Target, a DUF2188 domain-containing protein from Synechococcales: MKQLLLLTLLLLSVPAMAAPKYRVQVRNQFGGWQQYQTVHHLPSASRSAQKRAEQTGKQHRIIDEDGNLVDLLYP

Starting minibinder: QSEEERVHDRAVEISEALIAMLISSPERAAEIFELAKRLFEDVRKEHPGVDPDVIEMGYEDAVESLREILRSMQ

Predicted complex (target, then binder):
Amino acid sequence: MKQLLLLTLLLLSVPAMAAPKYRVQVRNQFGGWQQYQTVHHLPSASRSAQKRAEQTGKQHRIIDEDGNLVDLLYP
Amino acid sequence: QSEEERVHDRAVEISEALIAMLISSPERAAEIFELAKRLFEDVRKEHPGVDPDVIEMGYEDAVESLREILRSMQ
Repeated sequence: MKQLLLLTLLLLSVPAMAAPKYRVQVRNQFGGWQQYQTVHHLPSASRSAQKRAEQTGKQHRIIDEDGNLVDLLYP
Repeated sequence: QSEEERVHDRAVEISEALIAMLISSPERAAEIFELAKRLFEDVRKEHPGVDPDVIEMGYEDAVESLREILRSMQ
């Protein structure tokens, strides 16, 4: 009984192996941010967001899962 | 730029196009999700030397992004 409980607790304590995700956002008309894309590959997300900022004239940003600013893209 | 990096860029580009389609025509959501599946299958076929996990990651990102857009429209 105690060994089964310990094994169960050990299985529950194994951290999830998740790749970091990034959220790509565009500045909305109210001065806030609109989420429109989630990506795992940061360099490609940055290149795409920069192109989109240039095309739309709107500021873009990329944040991580914790809400930390990772990149800020200007027109 | 390596082939793998081009596939990453292509995946992001596909996702952006699908998102734009969904925003424009949300009533076609089922069709757009099927298109996502087909487009990423095509990327995999076009790039047989690229690790298939790269393509799968791009597909999962596209699907997650589309689901979030749908959720925001409710």

All structures and binding outcomes here are a computer model's predictions about the interface, not measurements.

Is the S15H variant worth synthesizing if my goal is tighter binding?

Prediction: No, it is expected to bind worse than its parent, the starting design. S15, in the binder's first helix, hydrogen bonds to target Q37. Histidine keeps that bond, and binder H8 gains one to target H41, but binder D9 and V12 lose theirs to target S44 and Q37, respectively. The larger ring may nudge the helix out of place.

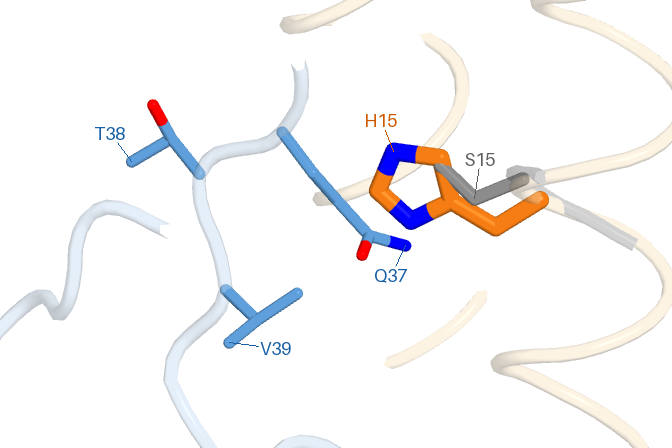
S15H beside target Q37, T38 and V39, with the old side chain in gray, the new one in orange and target residues in blue. In every panel, a dashed line is a polar contact in that particular model; some don't hold up in repeat predictions, and the text doesn't count them.

What does H8F do to affinity for the target?

Prediction: It lowers modelled affinity sharply. In the parent, H8 of the first helix rests against target H41. With phenylalanine there, the model cannot place the binder reliably. Both side chains are flat rings, so the site may depend on histidine's polarity or smaller size.

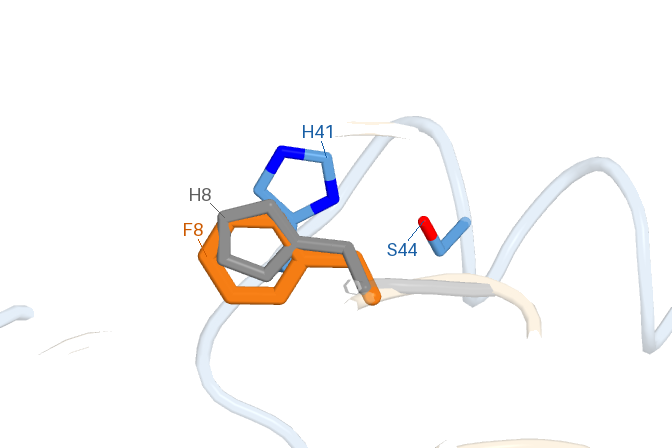
H8F laid onto the parent's pose, near target H41 and S44.

How does binding shift, if at all, with the I69K variant?

Prediction: Computed binding shifts far downward. I69, in the binder's third helix, lies against target Y36, while the lysine variant has no dependable binding position. A likely difficulty is the new charge, which is costly to shield from water in a spot that suited a hydrocarbon side chain.

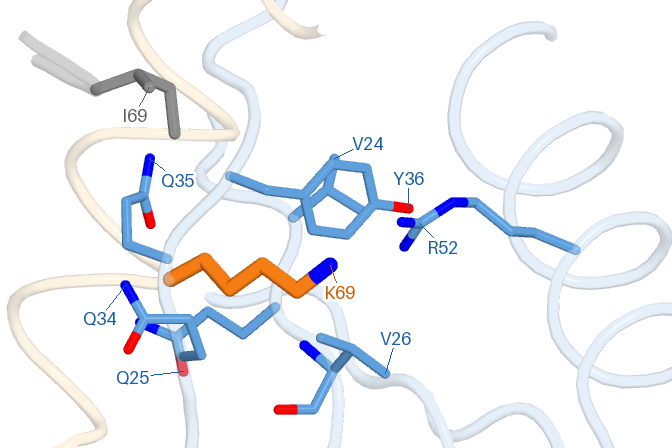
I69K laid onto the parent's pose, with target residues including Q34, Q35, Y36 and R52.

What happens to predicted affinity with E16L?

Prediction: Predicted affinity falls steeply. E16 in the first helix hydrogen bonds to target S48. Leucine makes no lasting contact, and the whole binder docks differently. The lost bond need not be the cause, since a bulky hydrophobic group on this face could itself favor another arrangement.

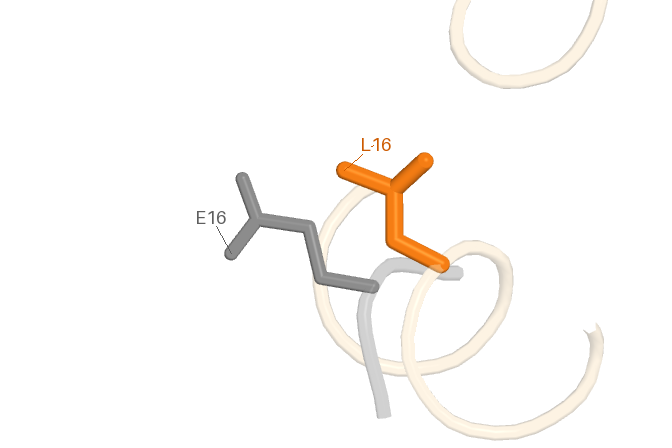
E16L with the parent laid onto the variant's pose, and no target residue near enough to draw.

Is the effect of S65H on affinity positive, negative, or null?

Prediction: Strongly negative, in the model. The hydroxyl of S65, in the third helix, hydrogen bonds to the backbone of target T38, part of a strand. With histidine, no convincing complex emerges. Serine must sit close to reach that backbone, which probably leaves too little room for a ring.

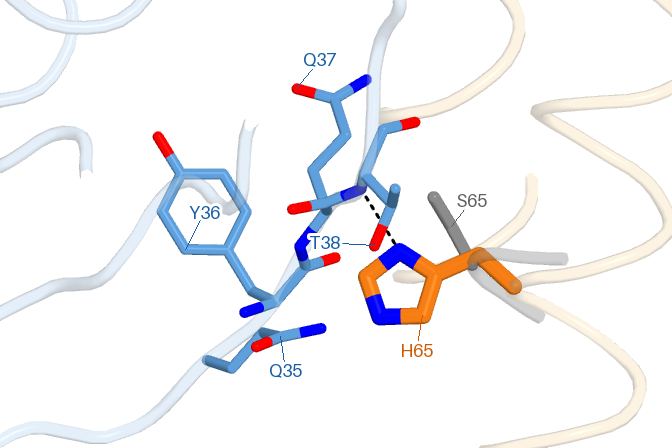
S65H beside target Q35, Y36, Q37 and T38.

Does V12A weaken or strengthen the binder's grip on the target?

Prediction: It weakens the predicted grip. V12 in the first helix nestles against target S44, and its backbone hydrogen bonds to target Q37. Alanine only grazes these residues and target S48. Although binder H8 gains a hydrogen bond to target H41, binder D9 loses its bonds to S44 and binder D61 stops touching target T38. Valine's two extra carbons seem to help seat the helix.

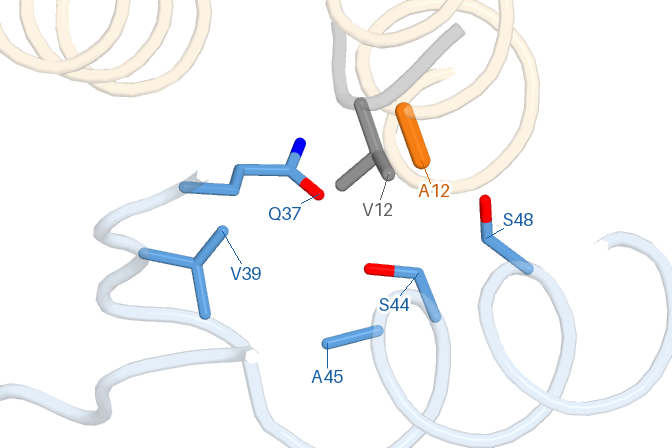
V12A among target Q37, V39, S44, A45 and S48.

If I want tighter binding, is D9T worth making?

Prediction: No, its computed binding is worse. D9 in the first helix grips a target helix, with backbone and side-chain hydrogen bonds to S44 and a salt bridge to R47. Threonine manages only a hydrogen bond to R47. Binder V12 also loses its bond to target Q37, though binder I19 picks up contact with target Y36. A neutral hydroxyl appears to be a poor substitute for a carboxylate that serves two partners.

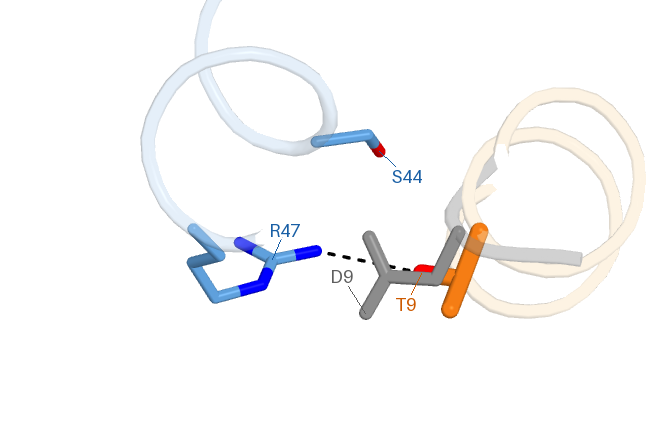
D9T with target S44 and R47.

What does D61F do to affinity?

Prediction: It greatly lowers expected affinity. D61 in the third helix fits against target T38, V39 and H40, hydrogen bonding to both the backbone and side chain of H40. The phenylalanine variant finds no reliable placement. Its ring cannot make either bond and is probably too large for the space.

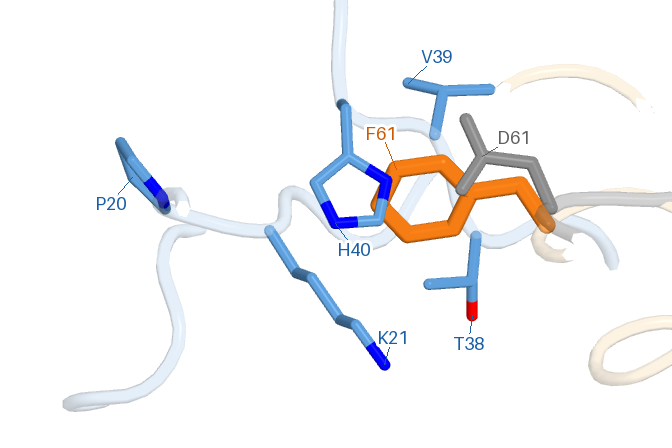
D61F laid onto the parent's pose, near target K21, T38, V39 and H40.

Which way does binding shift, if at all, with D61T?

Prediction: Modelled binding shifts a long way down. Again the complex is too uncertain to interpret. Threonine is small and polar, so excess bulk cannot explain both results at this position. Together they suggest that target H40 calls for the charge and hydrogen-bonding geometry of aspartate.

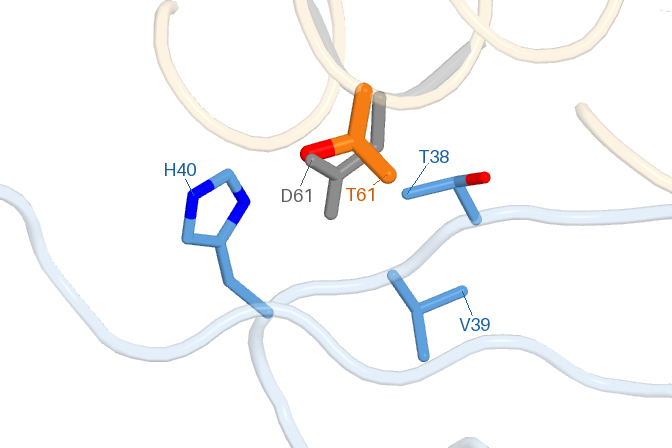
D61T laid onto the parent's pose, beside target T38, V39 and H40.

How does predicted affinity respond to D53A?

Prediction: Predicted affinity rises, and this design becomes the parent. Neither aspartate nor alanine at this third-helix position makes a lasting contact with the target, and the only difference at the interface is that binder D61 no longer rests on target T38. The contacts do not explain the gain. Alanine favors helices more than aspartate does, so a steadier helix is one possibility.

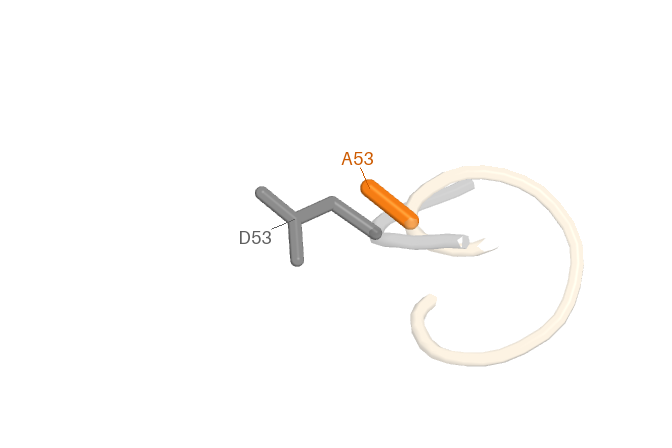
D53A, with no target residue close enough to show.

Is the effect of S65M on the new parent positive, negative, or null?

Prediction: Negative, with a large drop in computed affinity. Methionine lies along target Q35, Y36 and Q37 but gives up serine's bond to the T38 backbone. Hydrogen bonds from binder D9 to target S44 and from binder E68 to target T38 also disappear. As with histidine, a larger side chain probably prevents a close fit against the strand, even though it touches more residues.

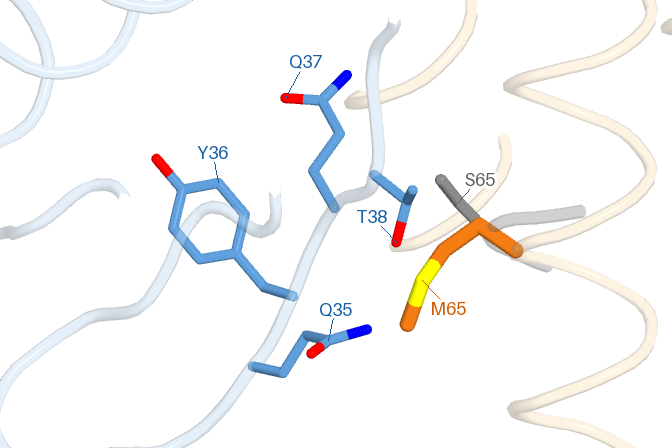
S65M alongside target Q35, Y36, Q37 and T38.

Could you advise whether Q1Y weakens or strengthens the grip?

Prediction: It weakens the modelled grip. Position 1 is in a loop at the very start of the binder, where glutamine and tyrosine alike only brush target R47. The backbone hydrogen bond between binder D9 and target S44 is lost, which may contribute, but the contacts do not show why tyrosine would disturb it.

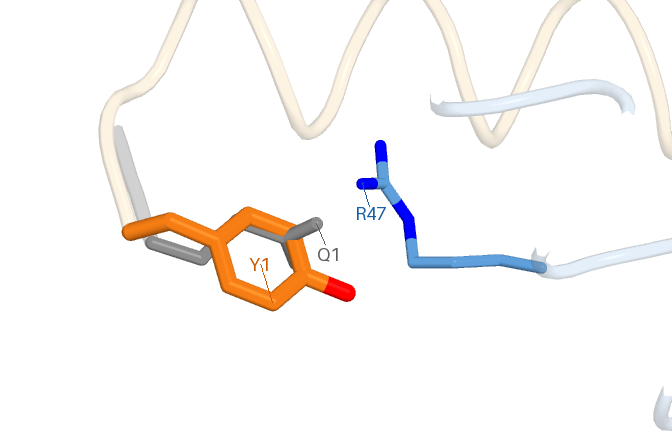
Q1Y near target R47.

Is I69L worth synthesizing for tighter binding?

Prediction: Probably not, as predicted binding is about the same, and the parent keeps I69. Leucine lacks isoleucine's consistent contact with target Y36, at no clear cost. This suggests that the trouble with lysine lies more in its charge than in any loss of that contact.

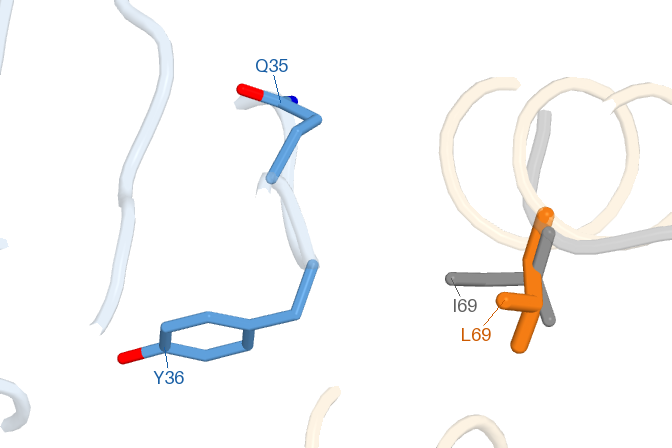
I69L next to target Q35 and Y36.

What does A20E do to affinity for the target?

Prediction: It raises computed affinity, so A20E joins D53A in the parent. A20 in the first helix has no regular partner on the target. The longer glutamate hydrogen bonds to target Y36 and forms a salt bridge with target R52, while binder D61 regains contact with target T38. The benefit plausibly comes from extending the interface to groups that alanine cannot reach.

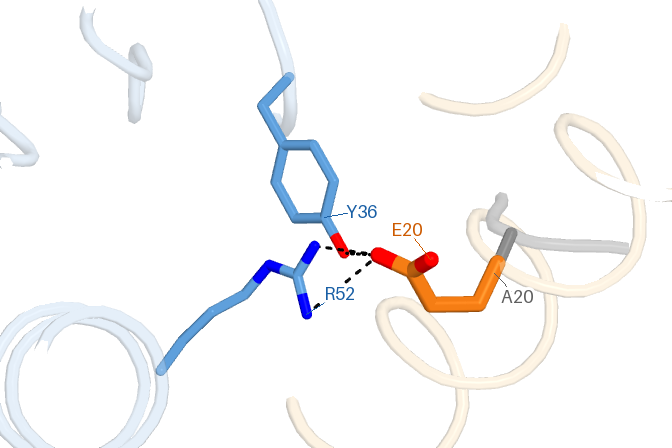
A20E with target Y36 and R52.

How does binding shift, if at all, when S65H is made in this parent?

Prediction: Expected binding shifts sharply downward. Here S65 sits against target Q37 as well as bonding to the T38 backbone, and histidine once more leaves the binder without a trustworthy placement. The apparent need for a small residue persists with D53A and A20E present.

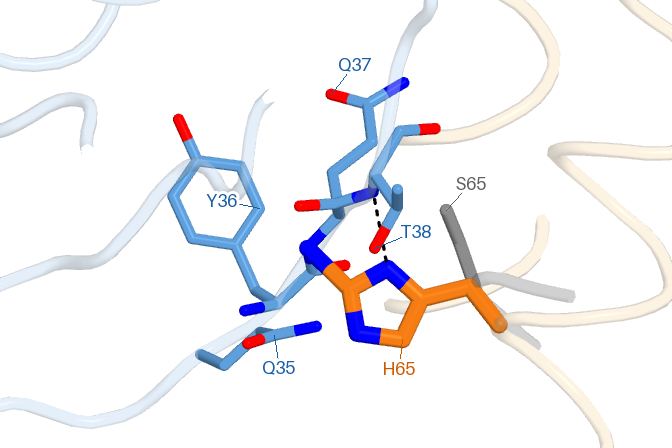
S65H near the target stretch from Q35 to T38.

What becomes of predicted affinity with E16A?

Prediction: Predicted affinity rises, and the change is kept. In the parent, E16 leans on target Y36 and R52, hydrogen bonds to S48 and forms a salt bridge with R52. Alanine only skims target Y36, Q37 and R52, but binder E13 takes over the bond to S48 and binder E5 settles against target R47.

Removing E16 may ease crowding and charge repulsion between the binder's E13 and E20, each a helical turn away. The contrast with leucine suggests that small size matters, although that change is made in a different parent.

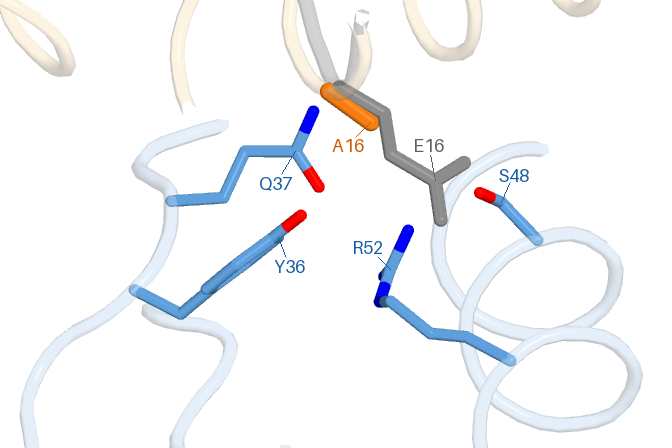
E16A among target Y36, Q37, S48 and R52.

Which design comes out best overall?

The design carrying E16A, A20E and D53A is predicted to bind far better than the starting design, and its interface is modelled with confidence. Its E20 lies against target Y36 and hydrogen bonds to it, though the salt bridge to R52 is no longer seen.

Final sequence: QSEEERVHDRAVEISAALIEMLISSPERAAEIFELAKRLFEDVRKEHPGVDPAVIEMGYEDAVESLREILRSMQ

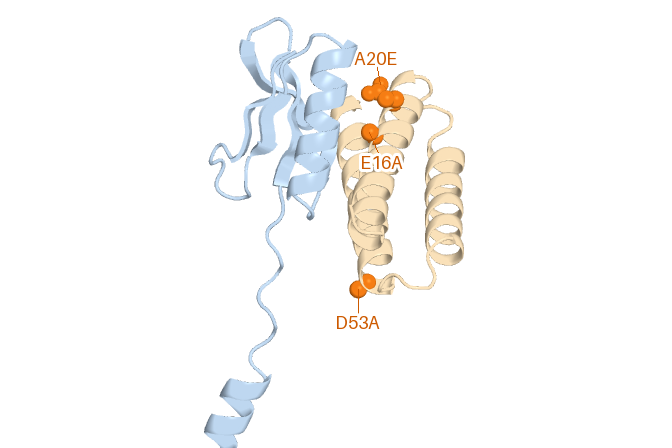
The whole final complex, with the target in pale blue, the binder in pale orange and the side chains that differ from the start as orange spheres.

What does this target want from a binder?

The predictions favor two helices fitted closely against a largely polar surface. On the binder's third helix, they favor aspartate at 61 to bond with target H40, and serine at 65 to reach the T38 backbone. Position 69, beside target Y36, accepts isoleucine or leucine. Binder E64 and E68 form salt bridges with target K21 and R23, though no design tests their importance.

On the first helix, the predictions favor H8 against target H41, D9 for target S44 and R47, valine at 12, and a small serine at 15 beside target Q37. Glutamate at 20 reaches target Y36, and with it present, alanine does better than glutamate at 16. Away from the interface, alanine is preferred at 53, for reasons that remain unclear.

The changes to avoid most, by these predictions, are larger residues at 65, phenylalanine or threonine at 61, phenylalanine at 8, leucine at 16 and lysine at 69. Throughout, the model tends to favor a close fit that preserves hydrogen bonds over added bulk.